Scientist: The target is an SCP2 domain-containing protein from Chloroflexota: MADIVPYLERIRAHFELPETREAFRGFARTIQFIITDLRRNFVLSIAQDGSATLTEETLPQPDITFTTSSDTLAGILDGTVNPQLALITRKLKVSGKMEDLAKLQKLF

The starting nanobody, numbered sequentially rather than by an antibody scheme, is: QLQLVESGGGLVQAGGSMRLSCAASGSIINYVMGWHRQAPGKQRELVAAILGGEIYYDDSVKGRFTISRDNTKNTVYLQMNSLKVEDTAVYYCARLENPLLQLYYWGQGTQVTVSS

This is the structural model for those sequences.
């Protein structure tokens, strides 16, 4: 099991980059991470100005949900797990509105 | 529009072998290419996938099936050995277009029937 908090903080900290802030300006959305093996949920809240905060909580109706194990998420961020293969094999699951997911795809 | 055309399916005895081909009308380089199958009354399931040098196999076919590709012919192959009756399905070739939306181009499918 990986300590997932530093990994999720790396995602949040990426929103401190000016180009990330500008790309996400106007995309005020909540992204929930369900970490299945740890039974812990986290929410990345993106504000209208493109900044982001990270909290450990469960939202009843997040805009986007990623469901994965701690090891899979850590592997993706460490470059040892290919994110496209994780998605196609269902090791990483995603749900949300089509337009929101399409925006995320273009930004990565 | 990309077209994917599968071929090579048919009837085979259990224990036998079969090779499926998927000819793409466009490039397969830098795309996840995959083989999926759908047995009667079941959901379509991923069997094997390839992206560059990385390969995935479902546990049910590992050691028996081999995915490969020829980038110059824009063709993906599935070599199926030691076939079992439970491998009976329509096999679909797919190119992953959008990972987050799970959007694929799909082929028309080719029937594989394994008789006991």
């Amino acid at each position: 099991m990986a300590d997932i908090v530093p990994y999720l903080e790396r995602i949040r900290a990426h929103f401190e980059l000016p180009e990330t802030r500008e790309a996400f300006r106007g995309f005020a959305r909540t992204i929930q991470f369900i970490i299945t093996d740890l039974r812990r949920n986290f929410v990345l809240s993106i504000a209208q100005d493109g900044s982001a905060t990270l909290t450990e909580e469960t939202l009843p109706q997040p805009d986007i949900t990623f469901t994965t194990s701690s090891d899979t998420l850590a592997g993706i961020l460490d470059g040892t797990v290919n994110p496209q293969l994780a998605l196609i094999t269902r090791k990483l699951k995603v749900s949300g509105k089509m337009e929101d997911l399409a925006k995320l795809q273009k930004l990565f | 529009q990309l077209q994917l055309v599968e071929s090579g399916g048919g009837l085979v005895q259990a224990g036998g072998s079969m090779r499926l081909s998927c000819a793409a009308s466009g490039s397969i380089i830098n795309y996840v290419m995959g083989w999926h199958r759908q047995a009667p009354g079941k959901q379509r399931e991923l069997v094997a996938a390839i992206l560059g040098g990385e390969i995935y196999y479902d546990d049910s076919v590992k050691g028996r099936f081999t995915i490969s590709r020829d980038n110059t012919k824009n063709t993906v192959y599935l070599q199926m050995n030691s076939l079992k009756v439970e491998d009976t399905a329509v096999y679909y070739c797919a190119r992953l277009e959008n990972p987050l939306l799970q959007l694929y181009y799909w082929g028309q499918g080719t029937q594989v029937t394994v008789s006991s």

Every structure and binding effect we discuss is a computational prediction, not a measurement.

Does E54→S, in the binder's CDR2, compromise binding?

Colleague: No, it's predicted to roughly match the start, which we keep. E54 hydrogen-bonds to target N82 and rests against L85. Serine only grazes L85, while binder L51 picks up target Q84, so that hydrogen bond appears dispensable.

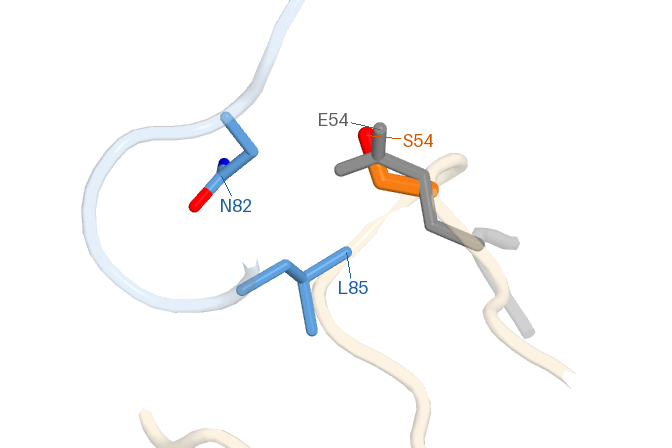
E54→S beside target N82 and L85, with the old side chain gray, the new one orange and target residues blue. These views use one predicted model apiece and draw its polar contacts as dashes; the description keeps to bonds found in a majority of the models.

Scientist: How would you characterise the impact of L51→I, also in CDR2, on the bound state?

Colleague: It's predicted to be stabilised, making this the best design so far. Either side chain lies against target L85. Binder V32 and E54 lose L85, and E54 settles against target N82. The beta-branched shape may fit better, though the contacts don't clearly explain the gain.

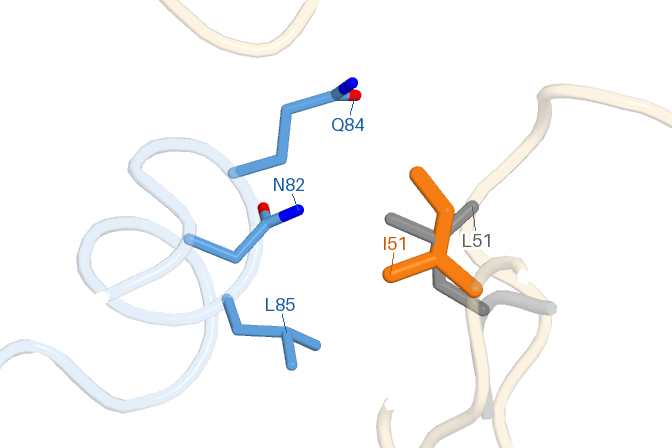
L51→I with target N82, Q84 and L85.

Scientist: True or false: added to that design, L96→F in CDR3 would favor binding.

Colleague: False; predicted binding is far worse. Leucine just brushes target Q84, whereas phenylalanine presses on I88. Despite gains elsewhere, binder E54 loses its hydrogen bond to target N82, and binder L100 leaves target L104. The ring may be pushing its neighbours out of place.

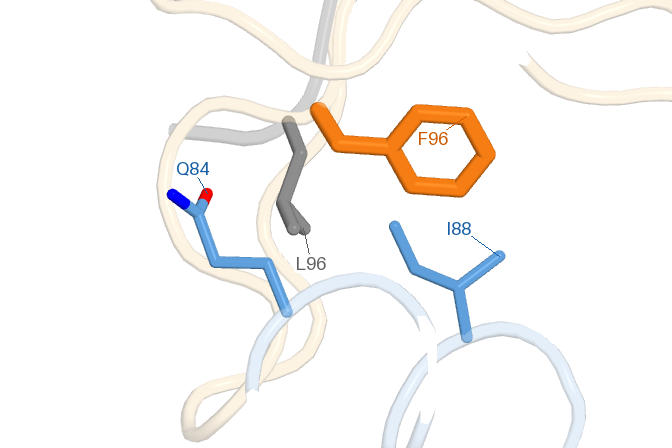
L96→F with target Q84 and I88.

Scientist: Would N98→G, in CDR3, hurt how this binder sticks?

Colleague: Yes, it's predicted to hurt badly. Asparagine leans on target Q105, while glycine makes no lasting contact, and the pose shifts. CDR2 gains contacts, but binder V32 and P99 lose target Q84, and L100 loses target F66. Glycine's flexibility may unsettle the loop.

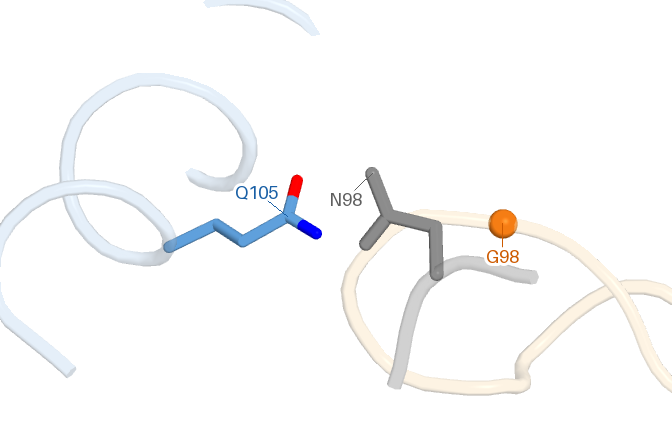
N98→G with target Q105.

Scientist: Do P99→L and Y104→I, together in CDR3, compromise binding?

Colleague: Yes, severely, in the prediction. Leucine keeps proline's contact with target Q84 and adds L87, but isoleucine loses tyrosine's hold on target I88. Losing proline's rigidity or tyrosine's reach could be responsible; this mutant can't separate them.

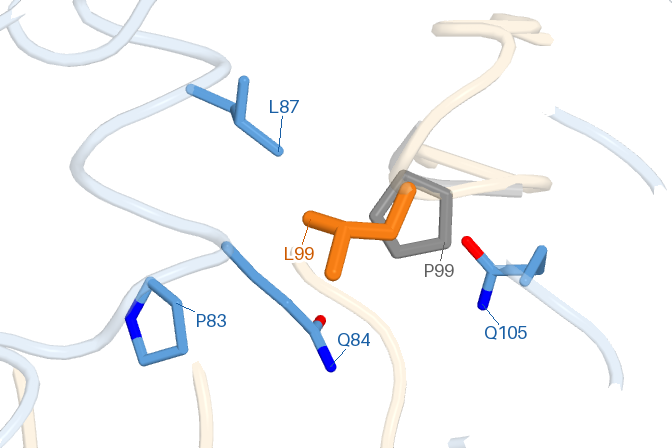
P99→L with target P83, Q84, L87 and Q105.

Scientist: What does V32→Y, in CDR1, do to the bound state?

Colleague: The modelled complex is greatly destabilised. Valine sits against target Q84; tyrosine meets I88 instead, and binder Y56 gains target L85. I'd infer that the large ring fits poorly where a compact side chain faces the target helix.

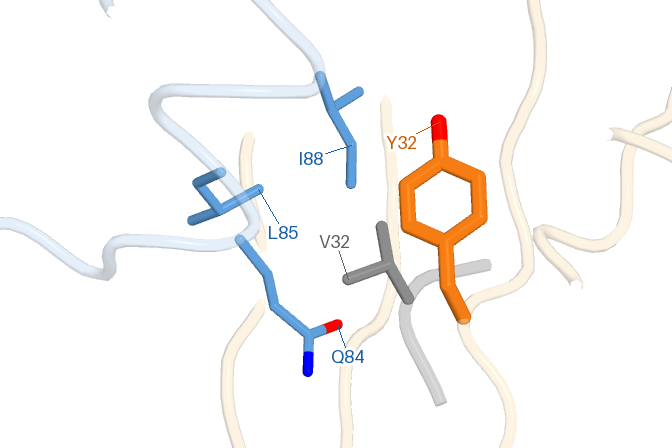
V32→Y with target Q84, L85 and I88.

Scientist: True or false: N98→F would favor binding over the best design so far.

Colleague: False; predicted binding is about the same, so asparagine stays. Phenylalanine only skims target Q105, where asparagine makes firmer contact. That suggests close contact with Q105 isn't essential at this position.

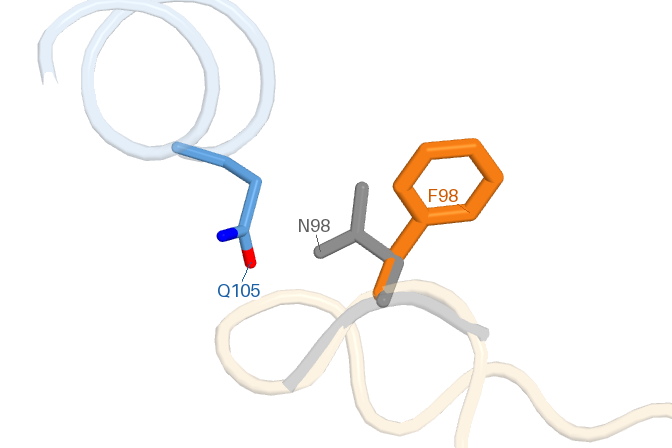
N98→F with target Q105.

Scientist: Would Y104→V hurt the binder's grip?

Colleague: Yes, it's expected to. Tyrosine reaches target I88, while valine has no stable partner on the target. With no other contact changing, the likely cost is lost coverage of that hydrophobic side chain.

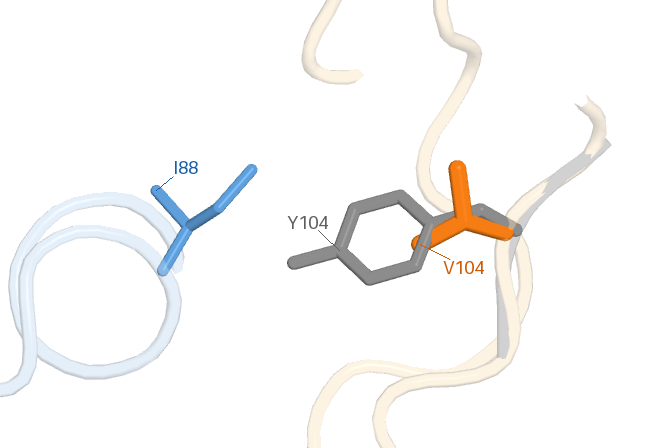
Y104→V with target I88.

Scientist: Does E54→D compromise binding?

Colleague: No, it's a predicted improvement, and joins L51→I in the best design so far. Aspartate stays against target N82, although glutamate's hydrogen bond is absent here. The shorter side chain may hold that contact while sacrificing less freedom of movement.

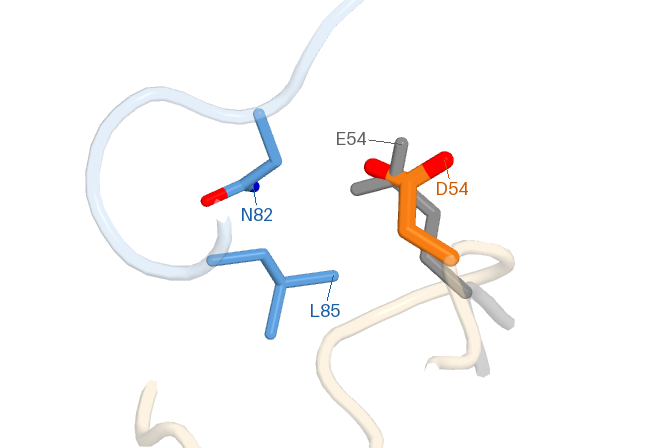
E54→D with target N82 and L85.

Scientist: How does A49→M, in CDR2, affect the bound state?

Colleague: It's strongly destabilised in the prediction. Alanine lightly touches target L85 and I88. Methionine lodges against I88, but binder L46 loses that residue, V32 loses target Q84, and D54 loses target N82. There seems to be little spare room here.

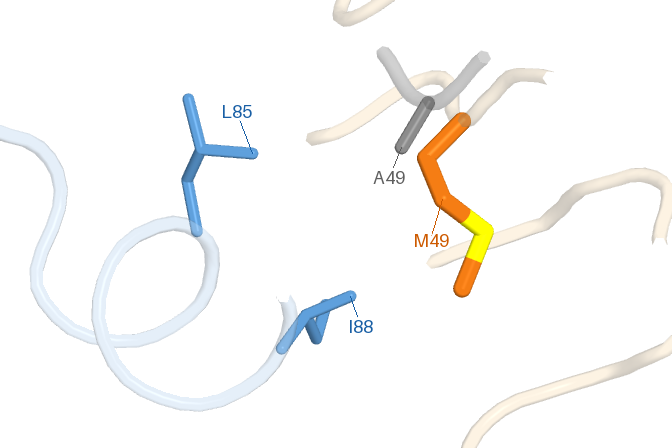
A49→M with target L85 and I88.

Scientist: True or false: L101→M with Q102→F, in the binder's CDR3, would favor binding.

Colleague: False; the pair is predicted to disfavor it. Binder L101 spans target M98, L101 and A102, whereas methionine keeps only M98. Phenylalanine extends glutamine's contact with target I88 to L87 and R90. Meanwhile binder N98 and P99 lose target Q105, and L100 loses target F66. Neither mutation can be blamed alone.

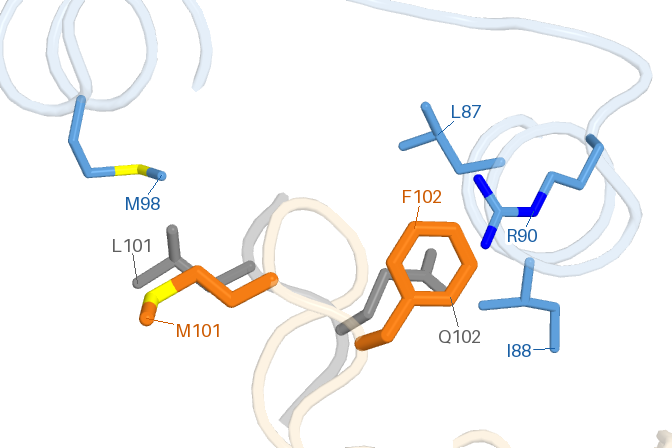
L101→M and Q102→F with target L87, I88, R90 and M98, the old binder overlaid on the new pose.

Scientist: Would Q102→E by itself hurt how the binder sticks?

Colleague: Yes, it's predicted to hurt. Glutamate trades glutamine's contact with target I88 for a salt bridge to R90. Binder L100 also loses target F66 and its backbone hydrogen bond to Q105. The charge pair apparently doesn't repay those losses.

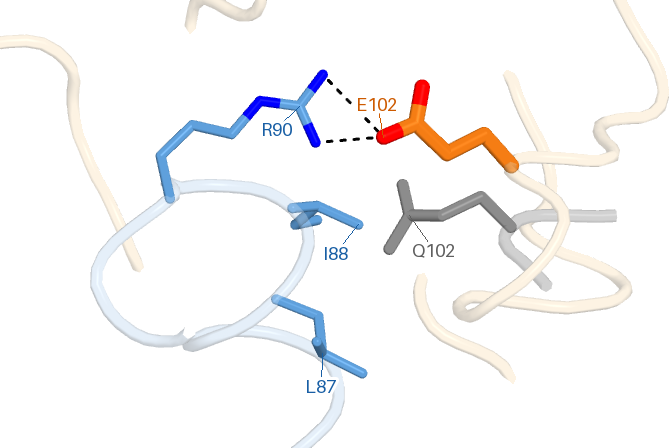
Q102→E with target L87, I88 and R90.

Scientist: Does N98→D compromise binding relative to the best design so far?

Colleague: Yes, computed binding is weaker. Aspartate gives up asparagine's contact with target Q105. Binder P99 loses Q105 too, and L100 slips off target F66 and L104. Since the two side chains are similar in size, the negative charge is the likely problem.

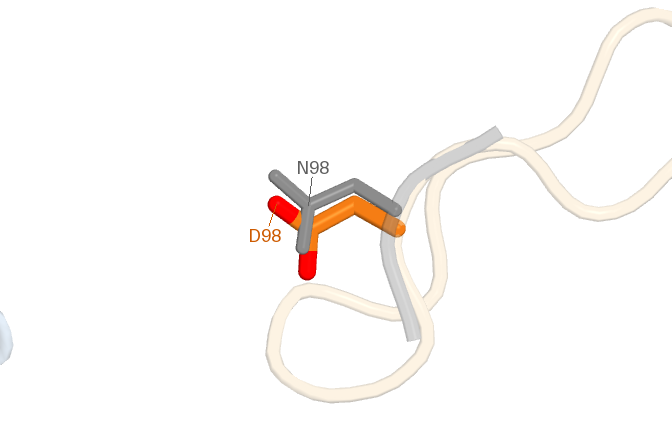
N98→D, the old binder overlaid on the new pose, with no target residue near enough to draw.

Scientist: How would you characterise the impact of L100→K, in CDR3?

Colleague: The predicted bound state is greatly destabilised. Leucine nestles among target F66, L104 and Q105, with a backbone hydrogen bond to Q105. Lysine abandons these for target V94, M98 and L101. Its charge probably can't be buried comfortably in leucine's largely hydrophobic site.

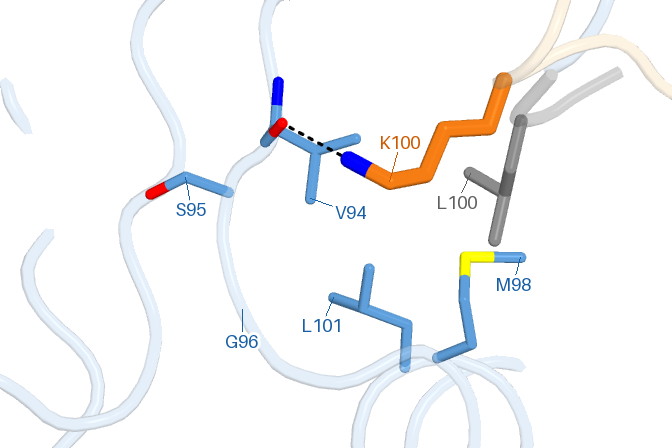
L100→K with target V94, S95, G96, M98 and L101.

Scientist: True or false: N98→R with Q102→L would favor binding.

Colleague: True, by prediction, and both enter the best design so far. Arginine touches target Q105 more lightly than asparagine does. Leucine keeps glutamine's contact with target I88 and adds L87, while binder L100 gains target F108. Leucine plausibly suits that nonpolar stretch of helix, but neither mutation appears alone, so the credit belongs to the pair.

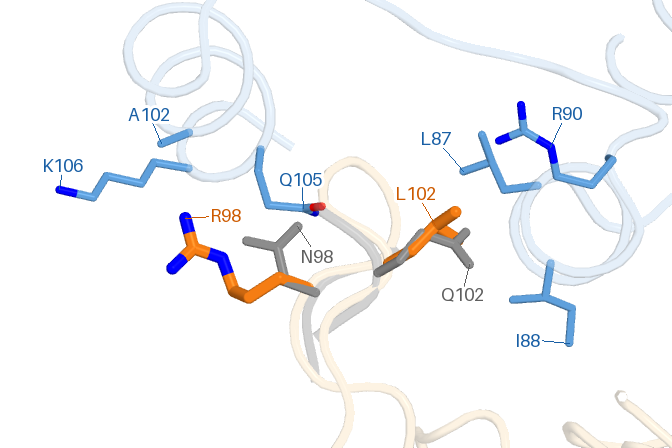
Q102→L and N98→R with target L87, I88, R90, A102, Q105 and K106.

Scientist: Would I55→T in CDR2, together with R98→D, hurt that design's hold?

Colleague: Yes, it's predicted to hurt a great deal. The faint contacts of I55 with target L85 and R98 with target Q105 disappear. Binder L100 loses target F66, L104 and its backbone hydrogen bond to Q105. That resembles N98→D, pointing towards aspartate, though threonine may contribute.

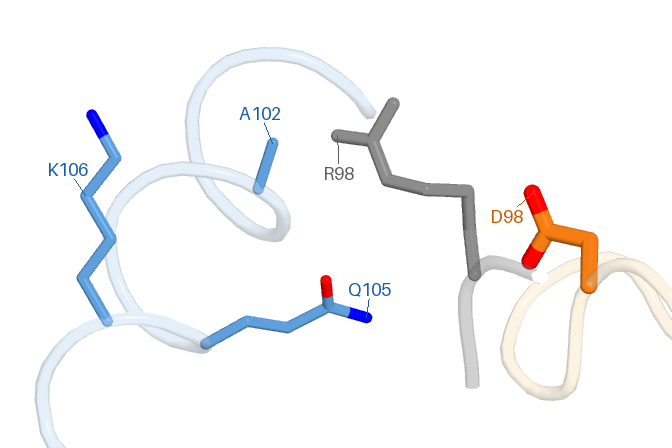
R98→D with target A102, Q105 and K106.

Scientist: Which design is best overall?

Colleague: The one carrying L51→I, E54→D, N98→R and Q102→L. It's predicted to bind far better than the start, with a confidently modelled interface. Its sequence is: QLQLVESGGGLVQAGGSMRLSCAASGSIINYVMGWHRQAPGKQRELVAAIIGGDIYYDDSVKGRFTISRDNTKNTVYLQMNSLKVEDTAVYYCARLERPLLLLYYWGQGTQVTVSS

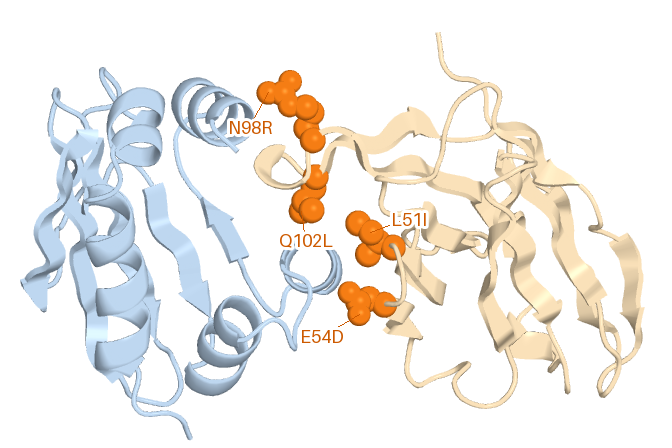
The whole final complex, with the target pale blue, the binder pale orange and side chains that differ from the start as orange spheres.

Scientist: So what does this target want from a binder?

Colleague: The predictions favor well-fitted hydrophobic side chains on two neighbouring surfaces. On one, binder L100 sits among target F66, L104, Q105 and F108, with a backbone hydrogen bond to Q105, while binder L101 covers target L101 and A102. On the other, the target helix from Q84 to T89 meets binder V32, framework L46, I51, Y56, L96, P99 and L102. At its edge, the short acidic D54 is favored, and it hydrogen-bonds to target N82 in the final model.

Arginine at binder position 98 is favored together with leucine at 102. Tyrosine is worth keeping at 104, although it isn't among the final design's main contacts.

Scientist: And what should a designer avoid?

Colleague: The predictions disfavor extra bulk at binder positions 32, 49 and 96, glycine or aspartate at 98, lysine at 100, glutamate at 102 and valine at 104. They also warn against judging a mutation by the contact it adds: even a new salt bridge can accompany weaker predicted binding when the surrounding fit, especially around L100, is disturbed.